# Swaps in a minibinder against Helicase IV

The target is Helicase IV from Salmonella enterica I.

Target sequence, possibly a single domain of the protein: MTLLDESQLDALLDKLSGYAKEDERILVLARYHHLKPASLQKAATRWPKLQIDFMTIHASKGQQADYVILVGLQEGNDGFPAPARESIMESALLPQVKDFPDAEERRLLYVALTRARARVWLLFNKDNPSRFVEALKQLDVPVARKP

Starting binder sequence: MFSVIKKILEEAMKQKNSRQISNYIVGLKLMIAQGEFPSEEERREVTKALKKLKKKMKKFDDAFSN

Modelled complex:
Amino acid sequence: MTLLDESQLDALLDKLSGYAKEDERILVLARYHHLKPASLQKAATRWPKLQIDFMTIHASKGQQADYVILVGLQEGNDGFPAPARESIMESALLPQVKDFPDAEERRLLYVALTRARARVWLLFNKDNPSRFVEALKQLDVPVARKP
Amino acid sequence: MFSVIKKILEEAMKQKNSRQISNYIVGLKLMIAQGEFPSEEERREVTKALKKLKKKMKKFDDAFSN
Repeated sequence: MTLLDESQLDALLDKLSGYAKEDERILVLARYHHLKPASLQKAATRWPKLQIDFMTIHASKGQQADYVILVGLQEGNDGFPAPARESIMESALLPQVKDFPDAEERRLLYVALTRARARVWLLFNKDNPSRFVEALKQLDVPVARKP
Repeated sequence: MFSVIKKILEEAMKQKNSRQISNYIVGLKLMIAQGEFPSEEERREVTKALKKLKKKMKKFDDAFSN
């Protein structure tokens, strides 16, 4: 699996057009549905030989693909991991509340990584990278400048 | 309560390709490296799963070392 800047998505799909077989499935995953890359709107025209599907990580449970492209590895309100949700009441009553959102987000990353039969690309925002990016680098996941 | 992890581990144990198994190992290693589990029971389950997959990977690599 490979970490890649999100600007390289189209270059990655261009490369996969020459590499992937017609019966191979590409699954593009995001934490939230509104993070669907704009370039996928014209994927049938731009990459007519590719079988590209988009869904949320939650919707991908029980699914498999040959290739997985995870997008949206960024910080922020629509980031992955999602910001910790904490109320004053939850903070006072449930010390595990801070850990539960992060643990759930790590389980979602595990789901995303395990949908692929062959390769995974992990697309991040280089200007606002997810804290998952550093964690993945420390596990020796390579960062590539090009697909 | 975390049946998704157990279900995905069952999938991993059926795989015969070391590349697929390594994707599962990276995911489990990431969970442990963050060190933040909602319960000690989940930590133990993930740690056991990782050890089991590492043994499967090693046996697979040994079988193809020639």

All structures and binding outcomes here are computed predictions, and none comes from a laboratory measurement.

## Gln20Arg

Gln20, in the binder's helix 2, rests against the target's Arg117. What happens when it becomes arginine?

Prediction: The mutant ranks about level with the starting design, which remains the incumbent, the best design so far. Arg20 still meets Arg117 and hydrogen-bonds to target Gln64 and the backbone of Thr114, while binder Glu36 gains contact with target Phe100. The cost of placing a positive charge near Arg117 may offset these gains.

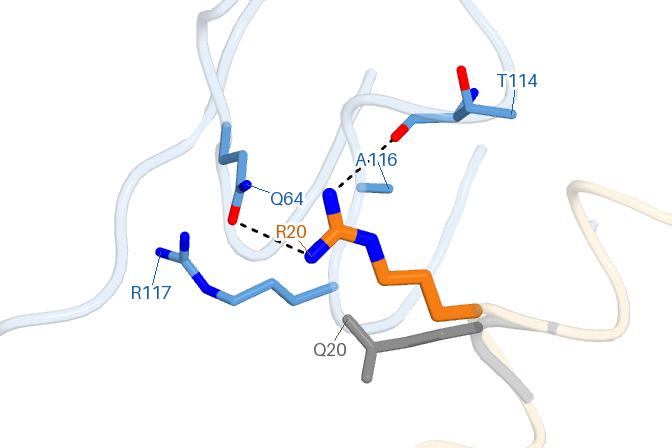
Gln20Arg, with the old side chain in gray, the new one in orange, and target Gln64, Thr114, Ala116 and Arg117 in blue. In every panel, a dashed line is a polar contact in that particular model; the text follows the consensus of the predictions, so the two can differ.

## Leu30Asp

Binder Leu30, in helix 2, nestles among the target's Leu109, Ala135, Leu136 and Leu139. How does aspartate fare there?

Prediction: This mutant is expected to be a far weaker binder, so leucine stays. No reliable bound arrangement emerges. The likely cause is that a charged group must give up water to enter this hydrophobic patch and finds no polar partner in return.

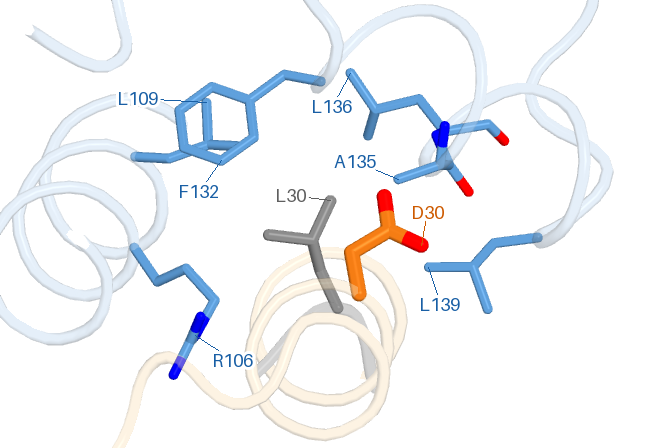
Leu30Asp, with the mutant overlaid on the earlier design's pose, beside target Arg106, Leu109, Phe132, Ala135, Leu136 and Leu139.

## Met31Gln

Met31, in the binder's helix 2, lies against target Arg106, Arg107 and Tyr110. What does a swap to glutamine do?

Prediction: Predicted affinity is essentially unchanged, and the incumbent keeps methionine. Gln31 exchanges those packing contacts for a hydrogen bond to the backbone of Arg106. The side chains are similar in length, and their different interactions may be worth about the same.

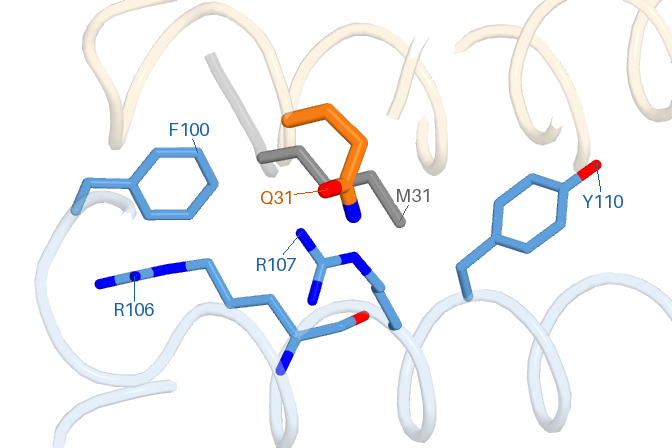
Met31Gln, shown with target Phe100, Arg106, Arg107 and Tyr110.

## Ile5Ala

Binder Ile5, in helix 1, only grazes the target's Tyr110. What follows from shortening it to alanine?

Prediction: The ranking stays about where it was, and the swap is not carried forward. Ala5 has no consistent contact with the target, while binder Glu36 gains a salt bridge to target Arg107. Isoleucine's marginal contact probably contributes little.

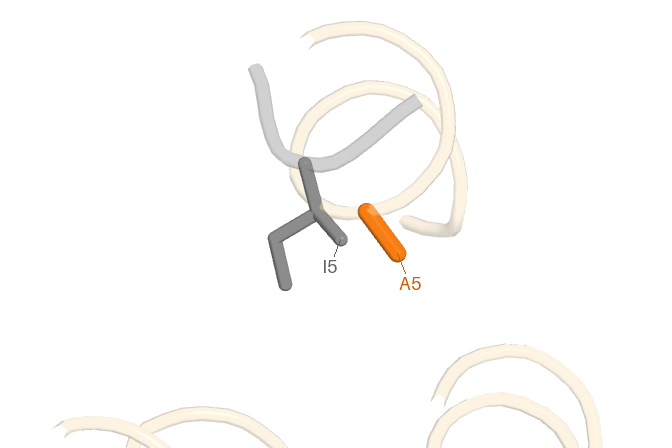
Ile5Ala, with the old binder overlaid on the new pose and no target residue near enough to draw.

## Lys29Ala

Lys29, in the binder's helix 2, leans on target Leu139. How does the design respond to alanine here?

Prediction: The mutant is a poorer predicted binder, and lysine is retained. It cannot be placed on the target with confidence. Lysine has a long hydrocarbon stem beneath its charge, which may cover Leu139 in a way that a methyl group cannot.

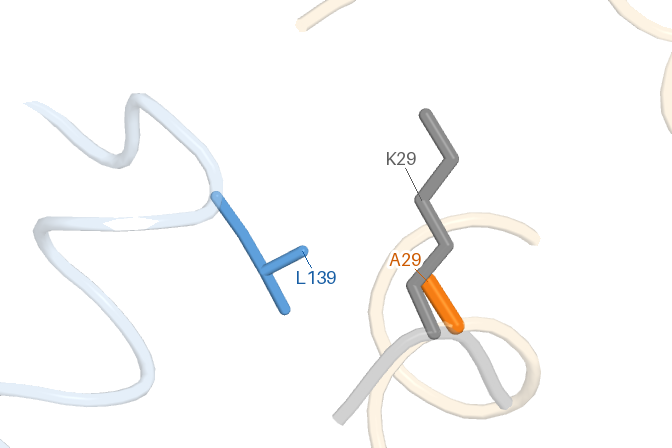
Lys29Ala beside target Leu139.

## Tyr24His

Binder Tyr24, in helix 2, sits against the target's Tyr110 and Thr114. What does histidine do in its place?

Prediction: Predicted affinity increases, and the Tyr24His mutant becomes the incumbent. His24 preserves the contacts with Tyr110 and Thr114 and adds a hydrogen bond to Tyr110. Its compact ring seems to put a nitrogen where the target's tyrosine can use it, without sacrificing the fit.

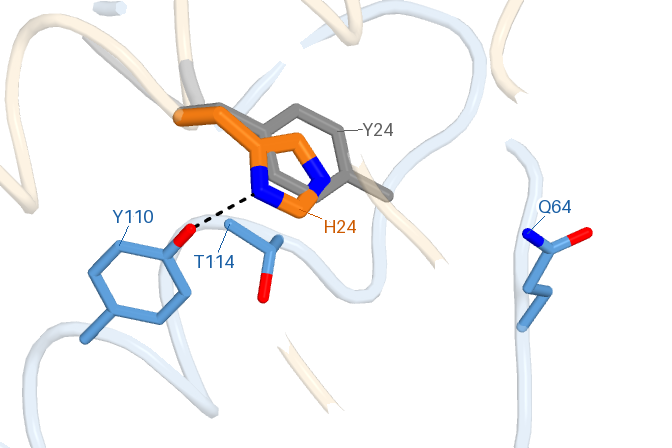
Tyr24His, shown with target Gln64, Tyr110 and Thr114.

## His24Phe

The binder's His24 now touches target Tyr110 and Thr114 and hydrogen-bonds to Tyr110. How does phenylalanine compare?

Prediction: It ranks worse, so histidine stays. Phe24 touches the same residues but cannot form the hydrogen bond. Binder Glu11 gains a hydrogen bond to Tyr110 and binder Glu36 a salt bridge to target Arg106, while binder Ile5, Leu28 and Leu30 lose contact with target Arg107, Tyr110 and Leu136, respectively. That tyrosine and phenylalanine both trail histidine suggests that a well-placed polar atom matters more here than aromatic bulk.

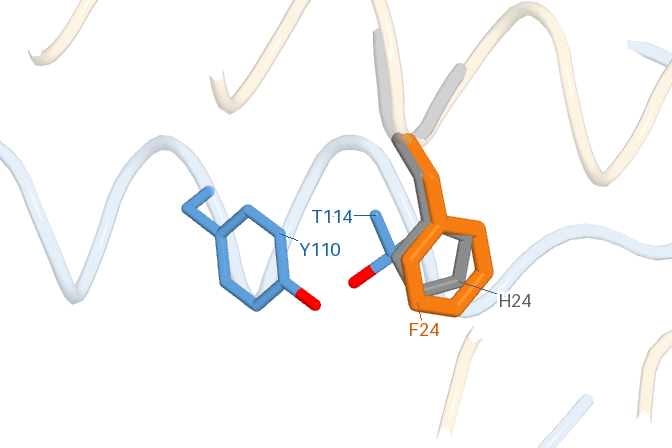
His24Phe next to target Tyr110 and Thr114.

## Val26Tyr

Val26, in the binder's helix 2, contacts the target's Met1. What happens with the much larger tyrosine?

Prediction: The swap is expected to hurt and is set aside. Tyr26 reaches target Leu139 and Val141 as well as Met1, but binder Leu30 loses touch with target Leu136. The ring may gain its extra surface at the cost of how well Leu30 is seated.

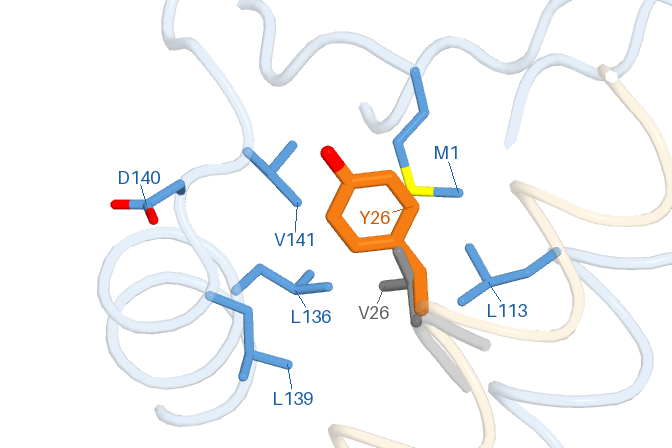
Val26Tyr among target Met1, Leu113, Leu136, Leu139, Asp140 and Val141.

## Phe37Ile

Binder Phe37, in the loop after helix 2, just brushes target Phe100. What is the effect of isoleucine?

Prediction: Predicted affinity decreases, leaving the incumbent in place. Ile37 makes no lasting target contact. Binder Glu36 gains packing and a salt bridge with target Arg106, but binder Ile5, Glu11 and Leu30 lose their links to target Arg107, Arg115 and Leu136, respectively. Phenylalanine's faint contact hardly explains the result, though its ring might support the shape of the loop.

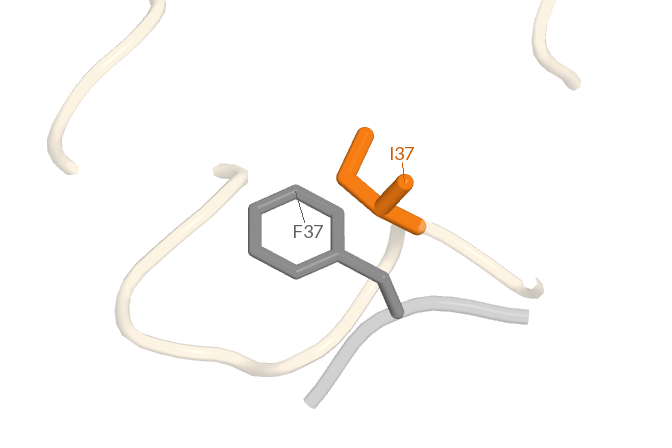
Phe37Ile, with the old binder superimposed on the new pose and no target residue within drawing range.

## Lys29Ala alongside His24

Binder Lys29 still rests on target Leu139 in helix 2 of the incumbent. What does alanine do now that His24 is present?

Prediction: This mutant ranks far worse and is dropped. Once again its placement on the target is uncertain. The His24 hydrogen bond apparently cannot make up for removing the long side chain at position 29.

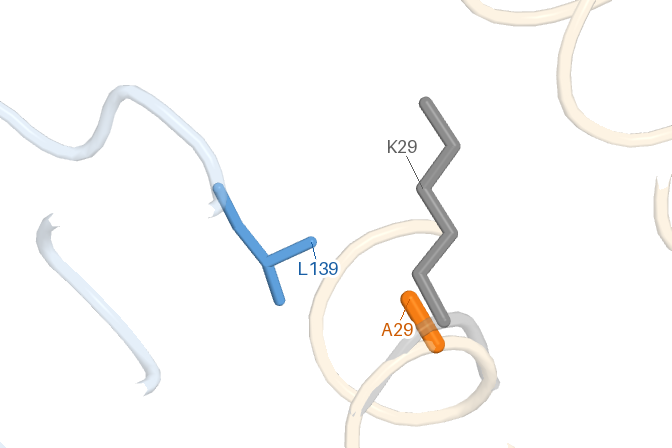
Lys29Ala in the His24 design, shown with target Leu139.

## Glu42Tyr

Glu42, in the binder's helix 3, lies against target Arg107 and forms a salt bridge with it. How does tyrosine fare?

Prediction: A weaker binder is expected, so glutamate remains. Tyr42 finds no stable partner on the target, and binder Ile5 also loses contact with Arg107. The probable cause is the removal of a negative charge facing this arginine.

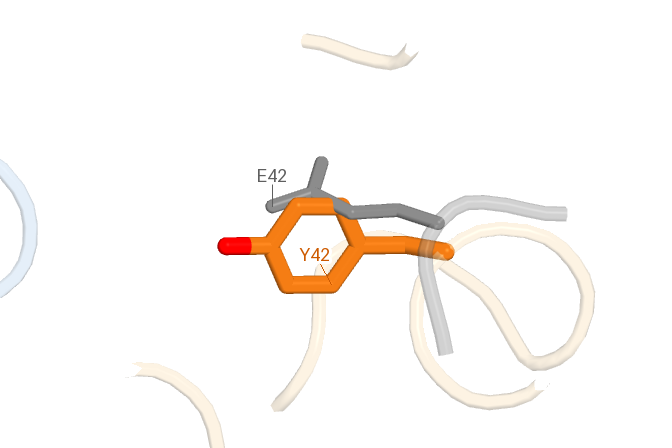
Glu42Tyr, with the old binder placed on the new pose and no target residue close enough to show.

## Gln34Ala

Binder Gln34, near the end of helix 2, touches the target's Arg106. What comes of trimming it to alanine?

Prediction: The mutant is a far better predicted binder and becomes the incumbent, carrying both Tyr24His and Gln34Ala. Ala34 still touches Arg106, binder Glu36 now forms salt bridges with target Arg106 and Arg107, and binder Val4 replaces Ile5 against Arg107. Binder Glu11 loses its salt bridge to target Arg115, and binder Leu28 leaves target Tyr110. The smaller side chain may give the arginines room to settle around Glu36.

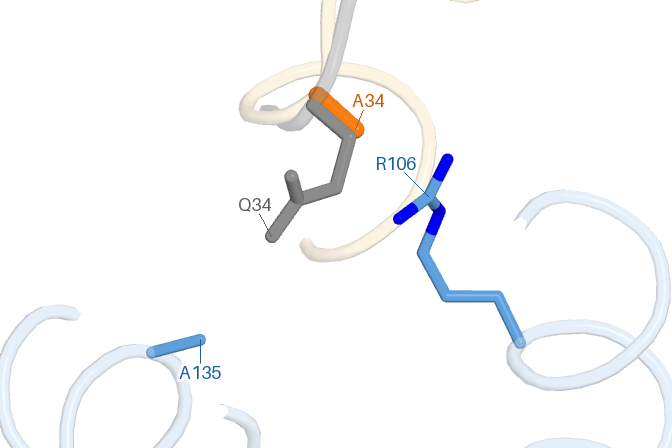
Gln34Ala beside target Arg106 and Ala135.

## Gly27Ala

Gly27, in the binder's helix 2, makes only glancing contact with target Tyr110 and Leu113. What does alanine's added methyl group do?

Prediction: Predicted affinity decreases sharply, and glycine is kept. Ala27 presses against Tyr110 and Leu113, and the contacts of binder Glu11 and Leu28 return. However, binder Asn23 loses its hydrogen bond to the Leu113 backbone, and binder Leu30 and Met31 part from target Leu136 and Arg107, respectively. Alanine usually stabilizes a helix relative to glycine, but here it probably wedges the helix away from the target.

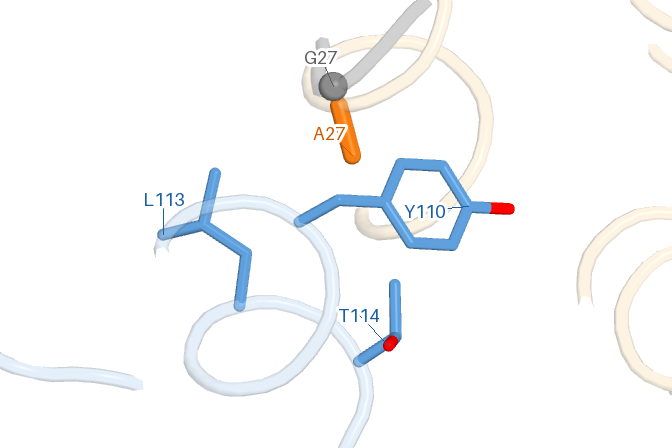
Gly27Ala, shown with target Tyr110, Leu113 and Thr114.

## Glu36Asp

The binder's loop residue Glu36 touches target Phe100 and Ala103 and forms salt bridges with Arg106 and Arg107. How does aspartate, with the same charge on a shorter chain, compare?

Prediction: It ranks far worse, and the incumbent stands. Asp36 holds on to Ala103 and Arg106 but loses Phe100 and Arg107. Binder Val4 also leaves Arg107, although binder Ile5, Glu11 and Leu28 recover earlier contacts. Glutamate's extra methylene seems to supply the reach needed to span the neighboring arginines.

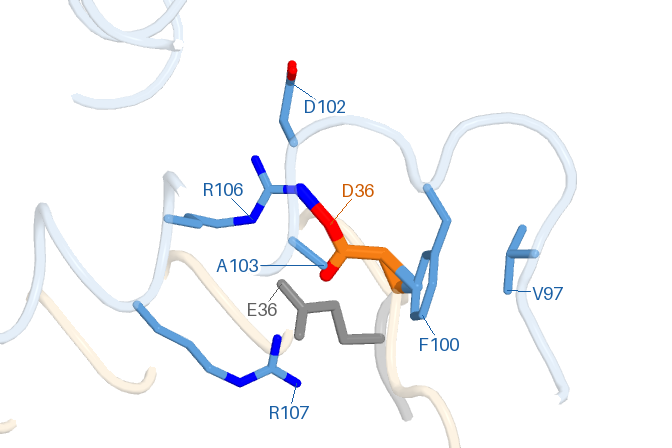
Glu36Asp among target Val97, Phe100, Asp102, Ala103, Arg106 and Arg107.

## Gln20Arg alongside His24 and Ala34

Gln20, in the binder's helix 2, still meets target Arg117. What does arginine do in the present incumbent?

Prediction: The swap is expected to hurt greatly and is not adopted. Arg20 hydrogen-bonds to target Gln64 and touches Arg117, with their positive charges close together. The earlier bond to the backbone of target Thr114 is absent, and binder Val4 loses target Arg107. Repulsion may be less well compensated here than in the starting design, where the same swap is neutral.

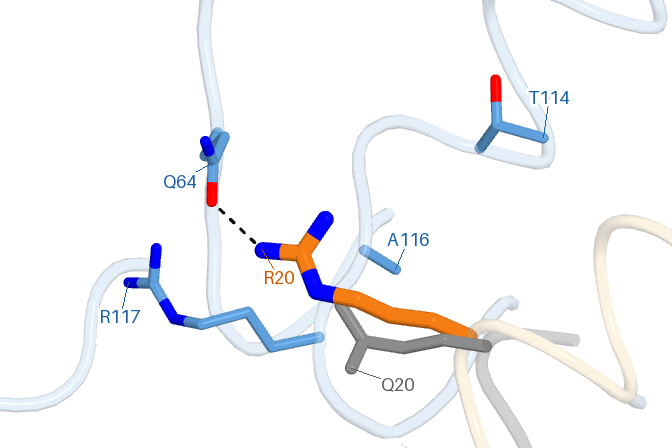
Gln20Arg in the His24 and Ala34 design, with target Gln64, Thr114, Ala116 and Arg117.

## Lys29His

Binder Lys29 extends from helix 2 to target Leu139. What happens when histidine replaces it?

Prediction: The mutant is expected to be a much weaker binder, so lysine stays. His29 still contacts Leu139, but the binder shifts position. The binder's own Met1 meets target Arg107, and its Leu30 gains a backbone hydrogen bond with target Arg106. Meanwhile, binder Glu36 loses its salt bridge to Arg106, and binder Val4 and Pro38 leave target Arg107 and Phe100, respectively. Together with the alanine mutants, this suggests that lysine's length, flexibility or charge matters beyond simply touching Leu139.

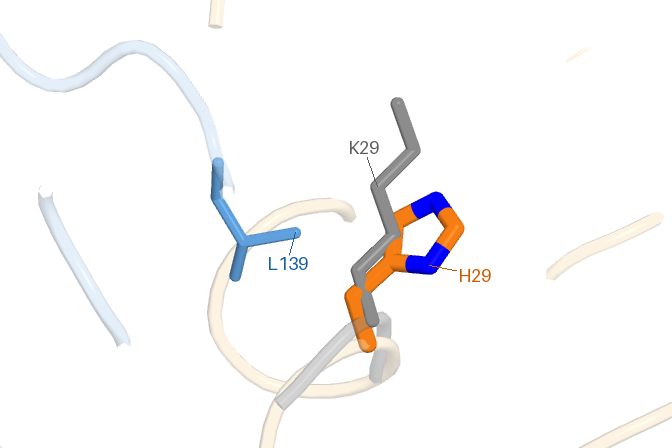
Lys29His next to target Leu139.

## The design with Tyr24His and Gln34Ala

The best design overall carries Tyr24His and Gln34Ala. It ranks far better than the starting design, and its interface is predicted with confidence.

Final binder sequence: MFSVIKKILEEAMKQKNSRQISNHIVGLKLMIAAGEFPSEEERREVTKALKKLKKKMKKFDDAFSN

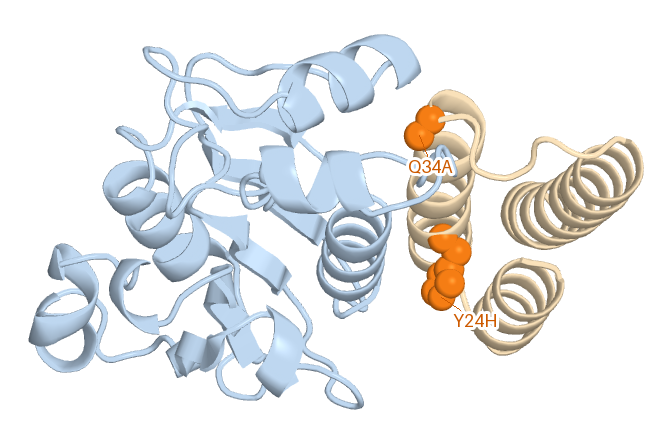
The whole final complex, with the target in pale blue, the binder in pale orange, and the swapped side chains His24 and Ala34 as orange spheres.

## What does this target want from a binder?

The predictions favor an interface carried by the binder's helix 2 and the loop after it. Position 30 suits a hydrophobic side chain, leucine here, against target Leu109, Ala135, Leu136 and Leu139, flanked by a compact valine at 26 and a long lysine at 29. Glycine at 27 appears to let the helix lie close, and histidine at 24 combines packing with a hydrogen bond to target Tyr110.

Around the target's Arg106 and Arg107, the predictions favor negative charge with enough reach and room: glutamate at binder position 36 and a small alanine at 34. Glutamate is also preferred to tyrosine at 42, and phenylalanine to isoleucine at 37, though both comparisons precede Gln34Ala. In the starting design, position 5 tolerates alanine and position 31 glutamine.

The swaps to avoid in the binder, by these predictions, are those that bury a charge at 30, add bulk at 26 or 27, remove the hydrogen-bonding ring at 24, put alanine or histidine at 29, shorten the acid at 36, or set an arginine at 20 beside the target's Arg117.